# Redesigning a minibinder for a Sphingomonadales single-stranded DNA endonuclease

The target was a single-stranded DNA endonuclease from Sphingomonadales, possibly just one domain of it.

Target sequence: MILLEPQHKEALRANSLARRSAQEEGRREPDCVPVVKFFNPVGAATWLATELDDDGDTLFGLADLGFGCPELGSFSLMEIESVRLPYGLRIERDIGFEGLFPLSAWANAARIAGSIIDAQFVIADIVRSTSPTPSEAPASDENPPETNDNSDG

Starting minibinder: VRSRRRRREEARRAFYNAQRRFRRRMNAIFRGVRRSGRPPSPEDREKMREIIEDTLEAYLAYKAAQ

Modelled complex:
């Protein structure tokens, strides 16, 4: 599969330019929502990307190679594309991925939960908790306490 | 929610859970390897293969539901 389509490159580049513009104008840098997620189909390695540099290869975001060390930083698109996996598999883009929250929220959730994969469950629970329950009207604006519970077996 | 969308969401969540299991099971093996100071045993390598195959099964089910 193609990891970055034109619309992804456009969004990632726009975020990179917005950050540069804010720096040049002395404004607070934007905390961008992840545009794309890459994953190992037969592993736990996961990447969230928000920016793409002028070289068309250097991405910025949150990376977790699957061993419980999620880190903000830069990573190479070409290196991810070069990965060879069992059964002839490759690193894939999650077509159904929705960024939902700024990268800083993802990084914090991943640090607390110990992985990007576990952070996805934390984020999903937060989203569910902001929806009205069937027995409540008008809709609740509060996050239930269980949405902040990162304890699981 | 439409049945097809719900099935896609369920398959995605199931695949994410398979990746969580992969991480936990594989890390447990690597912690044991680090403590012993020896390469993975034949038994460890067989478990690693099983973990990869379980994840592959969940991935294929996820792809089929998309």

Nothing here was measured: every structure and every effect on binding came from a prediction model.

## 1. F15L+M48A+K63R

With F15L+M48A+K63R, predicted binding came out far weaker than for the starting sequence, which remained the parent. In the binder's first helix, F15 had rested against target residues F39 and P41. In its second helix, K63 had formed a salt bridge with the target's E92, while M48 had no consistent contact.

The model could not place the variant reliably, so its new contacts were unknown. Arginine kept the positive charge at 63, whereas leucine gave up the broad aromatic face at 15. That made F15L a plausible culprit, though the substitutions were not tested separately.

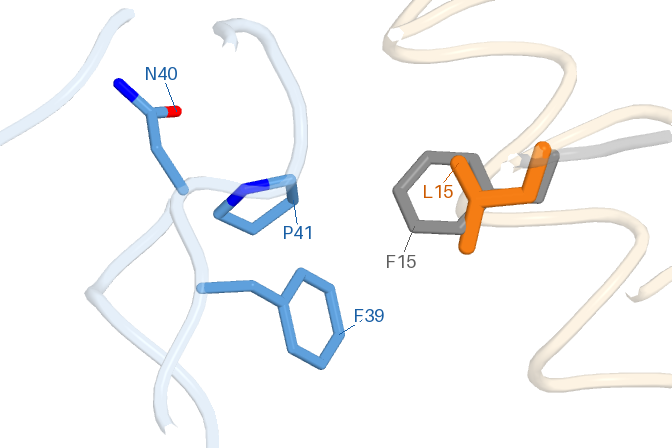
F15L near target residues F39, N40 and P41, with the variant laid onto the parent's pose, the old side chain in gray, the new one in orange and the target's residues in blue. Throughout, dashed lines are the polar contacts of just the one model drawn; a bond that most other predictions lack is treated as absent in the text.

## 2. L56Y

The predicted effect of L56Y on binding was strongly favorable. Leucine at this position in the binder's second helix had touched the target's V42 and Y87. Tyrosine kept both and also reached L89.

These target residues form a hydrophobic patch on loops, and the longer, flatter side chain probably covered it more completely. This variant became the parent sequence.

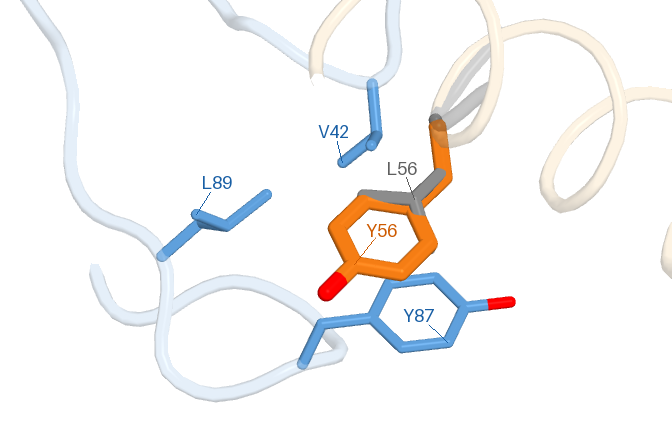
L56Y with target residues V42, Y87 and L89.

## 3. R12A+E53Y+Y56H

According to the structural model, R12A+E53Y+Y56H sharply decreased binding, so the parent sequence stayed. Alanine in the binder's first helix removed R12's salt bridge with target D94 and its contact with G96. In the second helix, tyrosine at 53 only grazed the target's Y87, as glutamate had. The smaller, more polar histidine at 56 held on to V42 and Y87 but lost L89.

The binder also shifted, separating its R23, Y59 and K63 from the target's A44, L89 and E92, respectively. Losing grip on both helices at once may have been the problem.

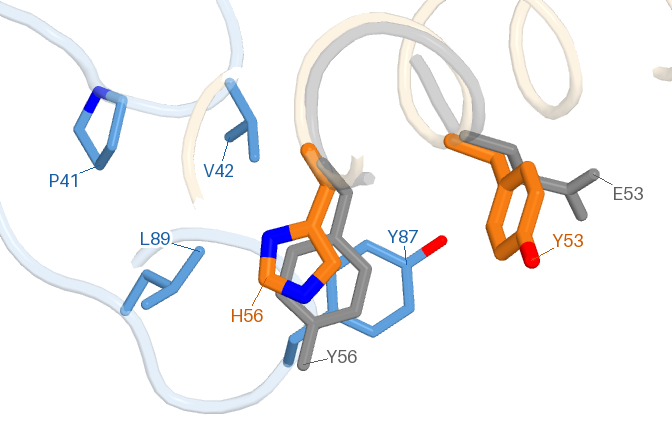
Y56H and E53Y with target residues P41, V42, Y87 and L89.

## 4. R20G

Relative to the parent sequence, R20G made the modelled interaction neither stronger nor weaker, and it was not kept. R20, in the binder's first helix, had lain against the target's I117 and F121 and formed a salt bridge with D118. Glycine left only a faint contact with I117.

The arginine evidently contributed less than its contacts suggested. One possible reason was that the binder's R23 also paired with D118.

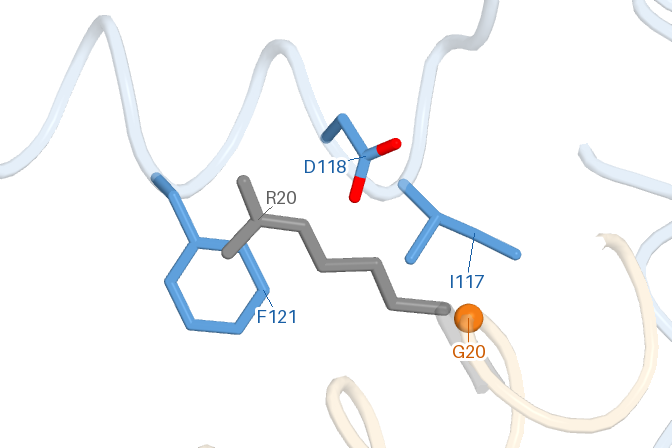
R20G with target residues I117, D118 and F121.

## 5. F22L

For F22L, computed binding held steady, and the parent was retained. Leucine in the binder's first helix touched the same target loop residues as phenylalanine, V42, G43 and A44, suggesting that an aromatic ring was unnecessary here.

Other contacts were reshuffled. The binder's R23 gained a hydrogen bond to target S115, R24 gained a salt bridge with D118, and I52 replaced T55 against V42. Meanwhile, the binder's Q19 lost its hydrogen bonds to the backbone of target N40 and G43. The gains and losses may have offset each other.

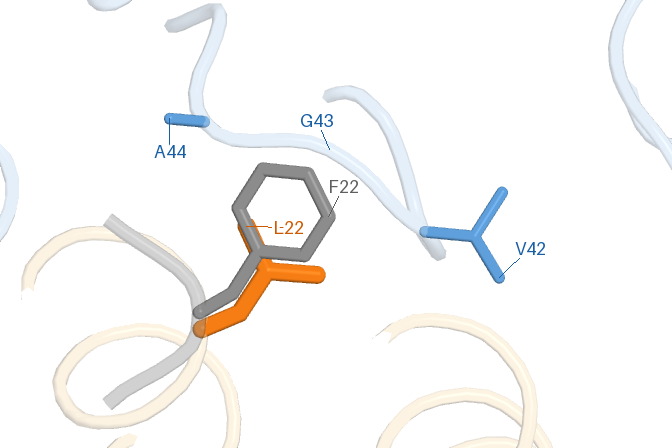
F22L with target residues V42, G43 and A44.

## 6. F30N

With F30N, predicted binding was about equal to that of the parent sequence, which stayed in place. F30, late in the binder's first helix, had leaned on the target's F67, and the small, polar asparagine made no lasting contact. The aromatic pairing apparently added little, perhaps because it lay at the edge of the interface.

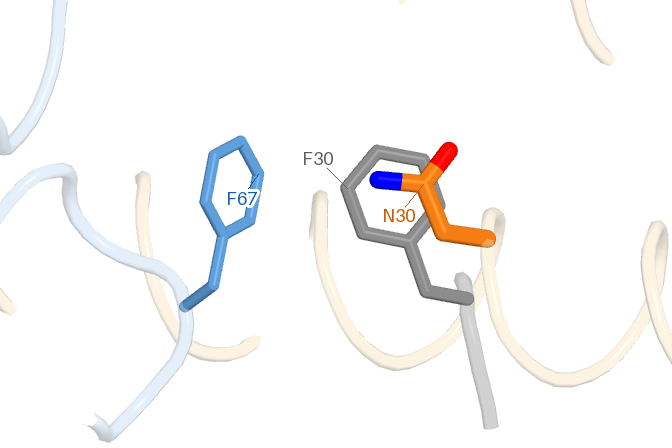
F30N with target residue F67.

## 7. R13E

R13E had essentially no effect on modelled binding and was not carried forward. Arginine at this first-helix position had placed a positive charge near the target's R128. Glutamate removed that pairing of like charges and touched the target's F121. Any repulsion had probably been mild, as it often is between flexible side chains that water can reach.

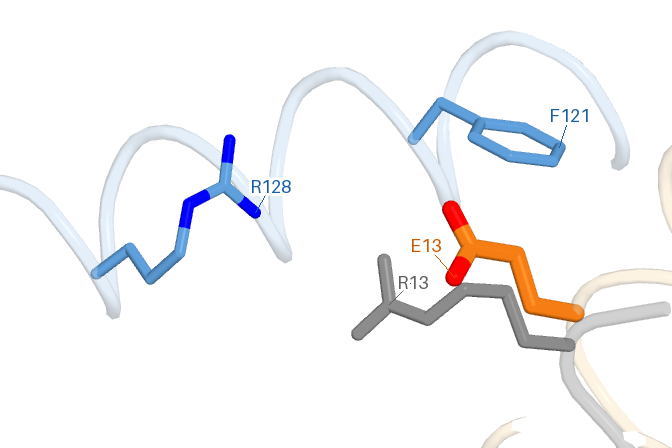
R13E with target residues F121 and R128.

## 8. R20S+F22H+A61R

According to the structural model, R20S+F22H+A61R increased binding, and the variant became the parent sequence. In the binder's first helix, serine at 20 traded arginine's salt bridge and its contacts with target I117 and F121 for a hydrogen bond to D118. Histidine at 22 touched only the target's G43, giving up V42 and A44. Position 61, in the second helix, had no stable contact before or after.

The binder's R23 also gained a hydrogen bond to target S115. A short hydroxyl side chain may have suited D118 without crowding R23, but the contacts did not clearly explain the gain, and no single substitution could be credited.

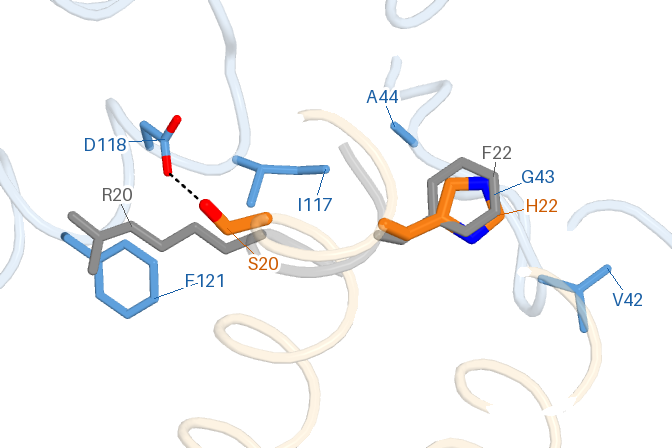
R20S and F22H with target residues V42, G43, A44, I117, D118 and F121.

## 9. R24I

Relative to the new parent, R24I left the predicted interaction about as strong as before. Neither arginine nor isoleucine at this first-helix position engaged the target consistently, so the added hydrophobic surface presumably had nothing to bury against. The substitution was dropped.

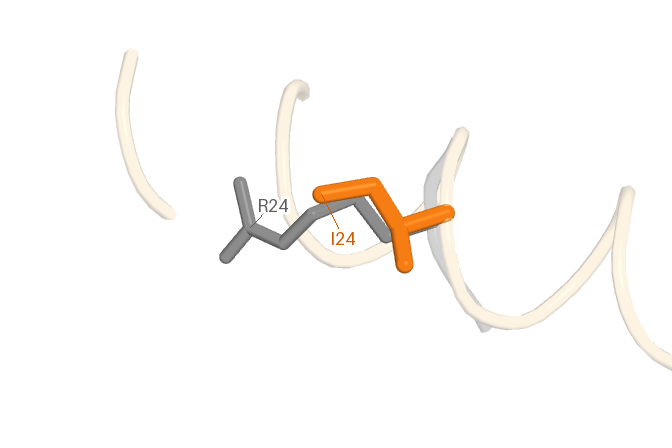
R24I, with no target residue close enough to be drawn.

## 10. R13L+Q19I+Y56L

For R13L+Q19I+Y56L, computed binding was lower, and the parent sequence stood. In the binder's first helix, leucine at 13 touched target F121 just as arginine had. Q19 had hydrogen-bonded to the backbone of target N40 and G43 while lying against I117. Isoleucine made only nonpolar contacts, with G43, A44 and I117.

In the second helix, returning to leucine at 56 gave up the target's L89. The changes at 19 and 56 were both plausible causes, but this variant could not separate them.

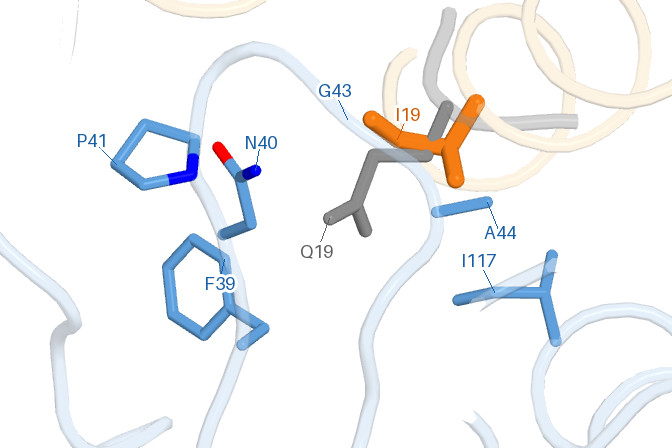
Q19I with target residues F39, N40, P41, G43, A44 and I117.

## 11. F15I+Q19M+E53L+Y56I

With F15I+Q19M+E53L+Y56I, predicted binding fell far below that of the parent sequence, which was kept. The model found no dependable arrangement for the complex, so only the old contacts could guide interpretation.

The variant removed the binder's F15 ring from target F39 and P41, and its Y56 ring from V42, Y87 and L89. Methionine lacked the amide with which Q19 had bonded to the target backbone, while E53 had merely brushed target Y87. All the replacements were hydrophobic, suggesting that this surface needed particular shapes and polar groups as well as nonpolar bulk.

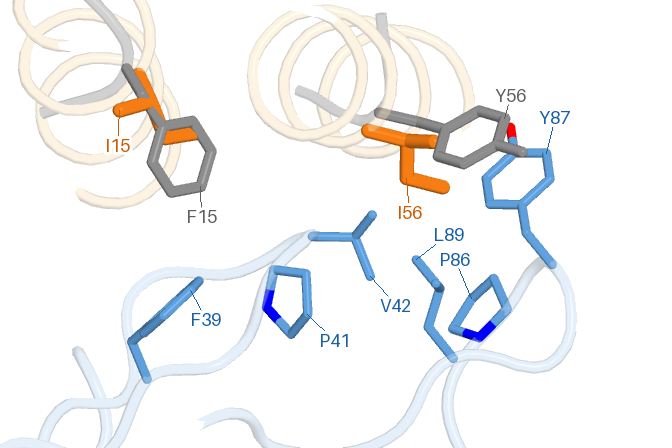
Y56I and F15I near target residues F39, P41, V42, P86, Y87 and L89, with the variant laid onto the parent's pose.

## 12. Q19I

The predicted effect of Q19I alone was unfavorable, and it was not adopted. Isoleucine in the binder's first helix again touched target G43, A44 and I117, but could not reproduce glutamine's hydrogen bonds to the N40 and G43 backbone. The binder's R23 also lost its hydrogen bond to target S115.

A loop with exposed backbone groups benefits from a polar partner, and isoleucine's branched shape may also have fitted less well. This substitution could have accounted for much of the decline in variant 10.

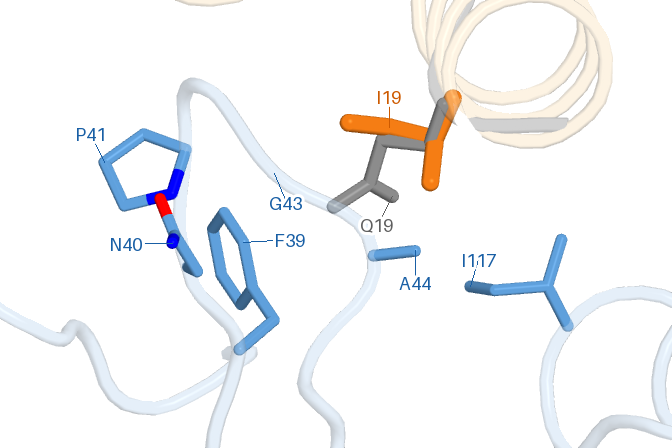
Q19I with target residues F39, N40, P41, G43, A44 and I117.

## 13. N17Q

According to the structural model, N17Q left binding essentially unaffected, so the parent did not change. Both amides at this first-helix position rested against the target's F121. Lengthening the side chain by a methylene group brought no new partner within reach.

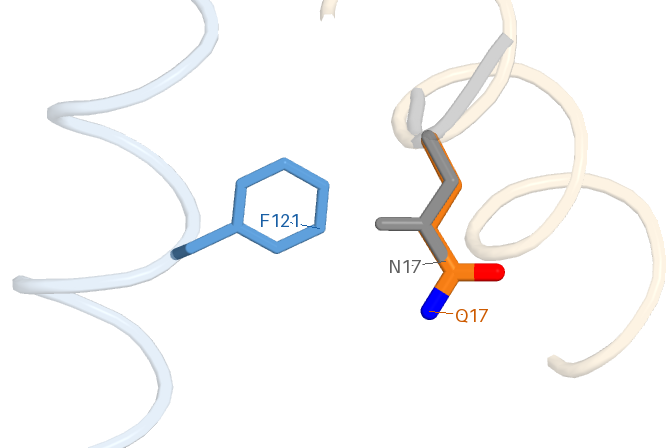
N17Q with target residue F121.

## 14. Q19I+R23Y+N27H+E53W

Relative to the parent sequence, Q19I+R23Y+N27H+E53W made the modelled interaction much weaker, and it was discarded. Along the binder's first helix, isoleucine at 19 again lost the backbone hydrogen bonds. Tyrosine at 23 touched target A44, G68 and S115, but gave up arginine's salt bridge with D118 and hydrogen bond to S115. Histidine at 27 lost asparagine's hydrogen bond to the target's G66 backbone and only skimmed F67.

In the second helix, tryptophan at 53 made fuller contact with target Y87, but the binder shifted and its F30 left target F67. The drop exceeded that of Q19I alone, consistent with a further cost from stripping polar contacts off the first helix.

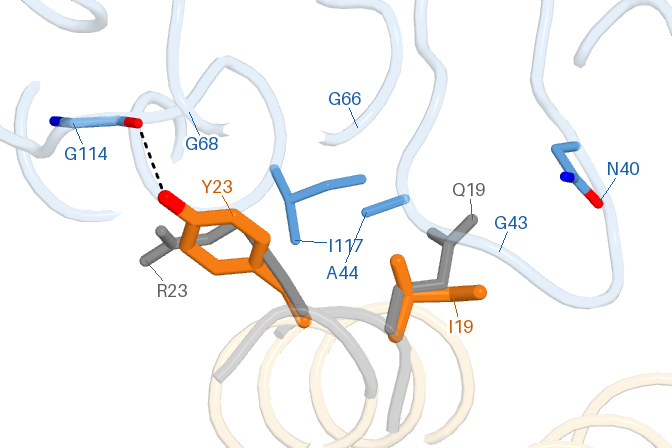
R23Y and Q19I with target residues N40, G43, A44, G66, G68, G114 and I117.

## 15. F15V+I52N+Y56S

For F15V+I52N+Y56S, computed binding was far lower, leaving the parent in place. No trustworthy placement of the binder emerged. Valine shrank the first-helix side chain that had covered target F39 and P41. In the second helix, small polar residues replaced I52, which had touched target P86, and Y56, which had spanned V42, Y87 and L89. Too little hydrophobic surface probably remained to seat the binder.

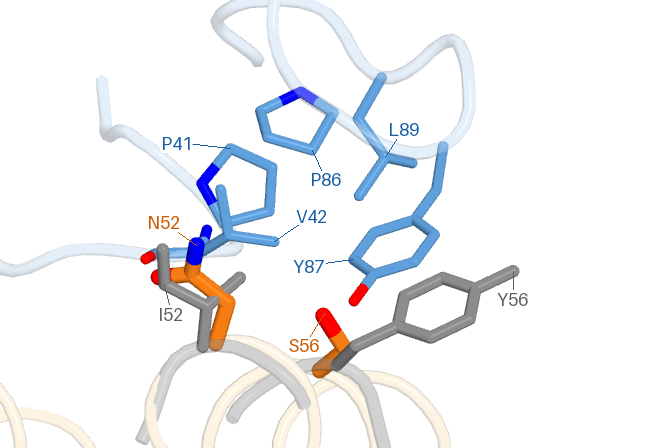
Y56S and I52N with target residues P41, V42, P86, Y87 and L89.

## 16. R12A+F30E+Y59I

With R12A+F30E+Y59I, predicted binding came out much weaker than for the parent sequence, which was retained. In the binder's first helix, alanine at 12 lost target D94 and G96, and glutamate at 30 lost F67. In the second, Y59 had touched target P41, L89 and E92 and hydrogen-bonded to E92, whereas isoleucine reached only F39 and P41.

The binder moved, bringing its I52 against target V42 and its Y62 into a hydrogen bond with D94. Its F15 left target P41, and its Q19 and N27 lost their bonds to the N40 and G66 backbone. Since F30N had been tolerated, positions 12 and 59 were the likelier causes, although the new charge at 30 could not be excluded.

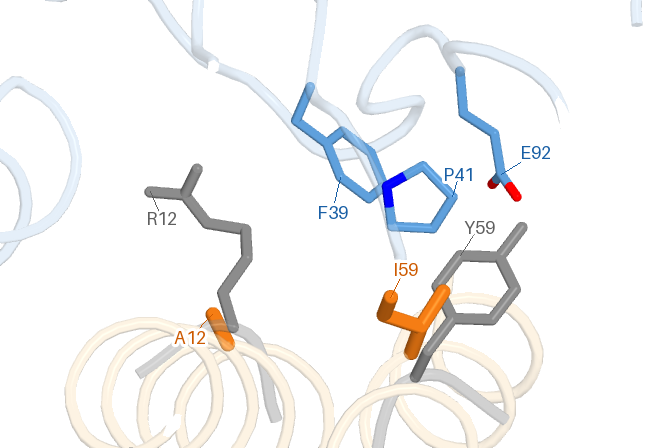
Y59I and R12A with target residues F39, P41 and E92, with the parent binder laid onto the new pose.

## 17. Y59H

Y59H had an unfavorable effect on modelled binding and was not kept. Histidine in the binder's second helix preserved the hydrogen bond to target E92 and the contact with P41, but no longer lay against L89 or E92. The hydrogen bond alone thus appeared insufficient, and tyrosine's larger ring probably mattered for filling the space between these residues.

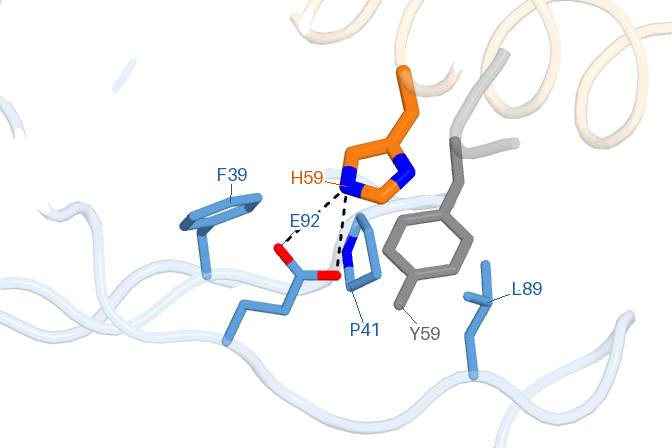
Y59H with target residues F39, P41, L89 and E92.

## 18. R12Y+Y16L+N17Q+Y62W

According to the structural model, R12Y+Y16L+N17Q+Y62W increased binding, and it replaced the parent sequence. In the binder's first helix, tyrosine at 12 exchanged the salt bridge with target D94 and the G96 contact for hydrogen bonds to D94 and Q120. Leucine at 16 gave up its predecessor's hydrogen bond to D94, kept Q120 and F121, and added I117. Glutamine at 17 stayed against target F121.

In the second helix, tryptophan at 62 settled against target F39, where tyrosine had only grazed F39 and D94. The binder's Y59 also reached F39, while its R23 lost the hydrogen bond to target S115. Y12 may have taken over the polar role of Y16, letting leucine suit the hydrophobic face of the target helix. N17Q alone had been neutral, and the other substitutions were never isolated.

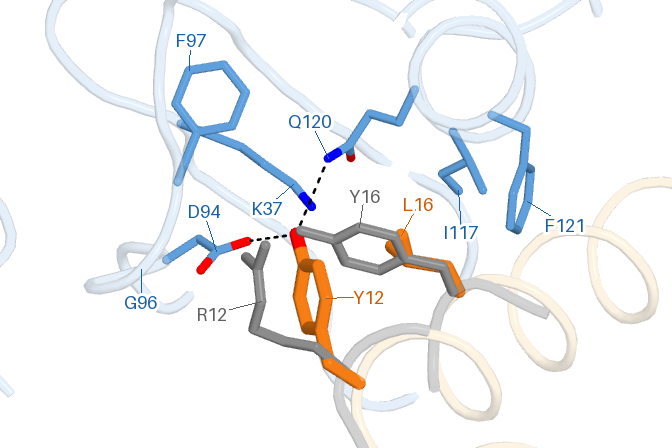
Y16L and R12Y with target residues K37, D94, G96, F97, I117, Q120 and F121.

## The best design

Variant 18 was the best overall, with a confidently modelled interface and far stronger predicted binding than the start. It carried R12Y+Y16L+N17Q+R20S+F22H+L56Y+A61R+Y62W.

Final sequence: VRSRRRRREEAYRAFLQAQSRHRRRMNAIFRGVRRSGRPPSPEDREKMREIIEDTYEAYLRWKAAQ

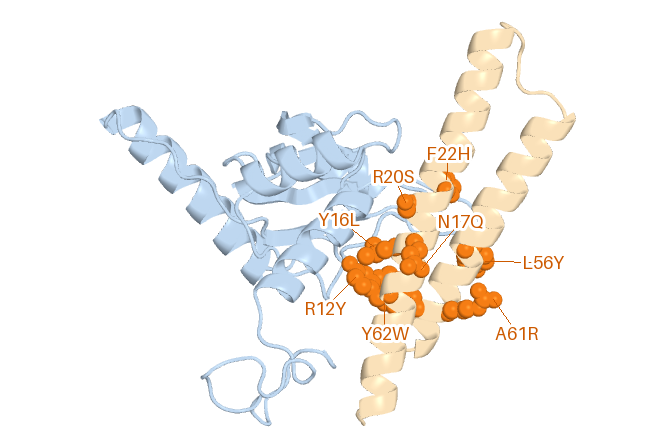
The final complex, with the target in pale blue, the binder in pale orange and the side chains that differ from the start as orange spheres.

## What this target wants from a binder

The predictions favored large aromatic side chains over the target's F39, P41, V42, Y87 and L89. The clearest evidence was for tyrosine at binder position 56, spanning V42, Y87 and L89, and at 59, combining ring contact with a hydrogen bond to E92. F15 and W62 covered target F39 in the best design, though their importance was inferred only from combined substitutions.

The predictions also favored well-placed polar groups along the binder's first helix, especially glutamine at 19 facing the target's N40 and G43 backbone. With less direct support, they favored R23 and S20 toward target D118, N27 toward the G66 backbone, and Y12 toward D94 and Q120, beside a leucine at 16 against I117 and F121. Binder positions 13, 17, 20, 22, 24 and 30 each tolerated a single substitution with little predicted effect.

The changes to avoid, by these predictions, were isoleucine at binder position 19, smaller side chains at 56 or 59, and combinations that removed the ring at 15 or left position 12 without a partner for target D94.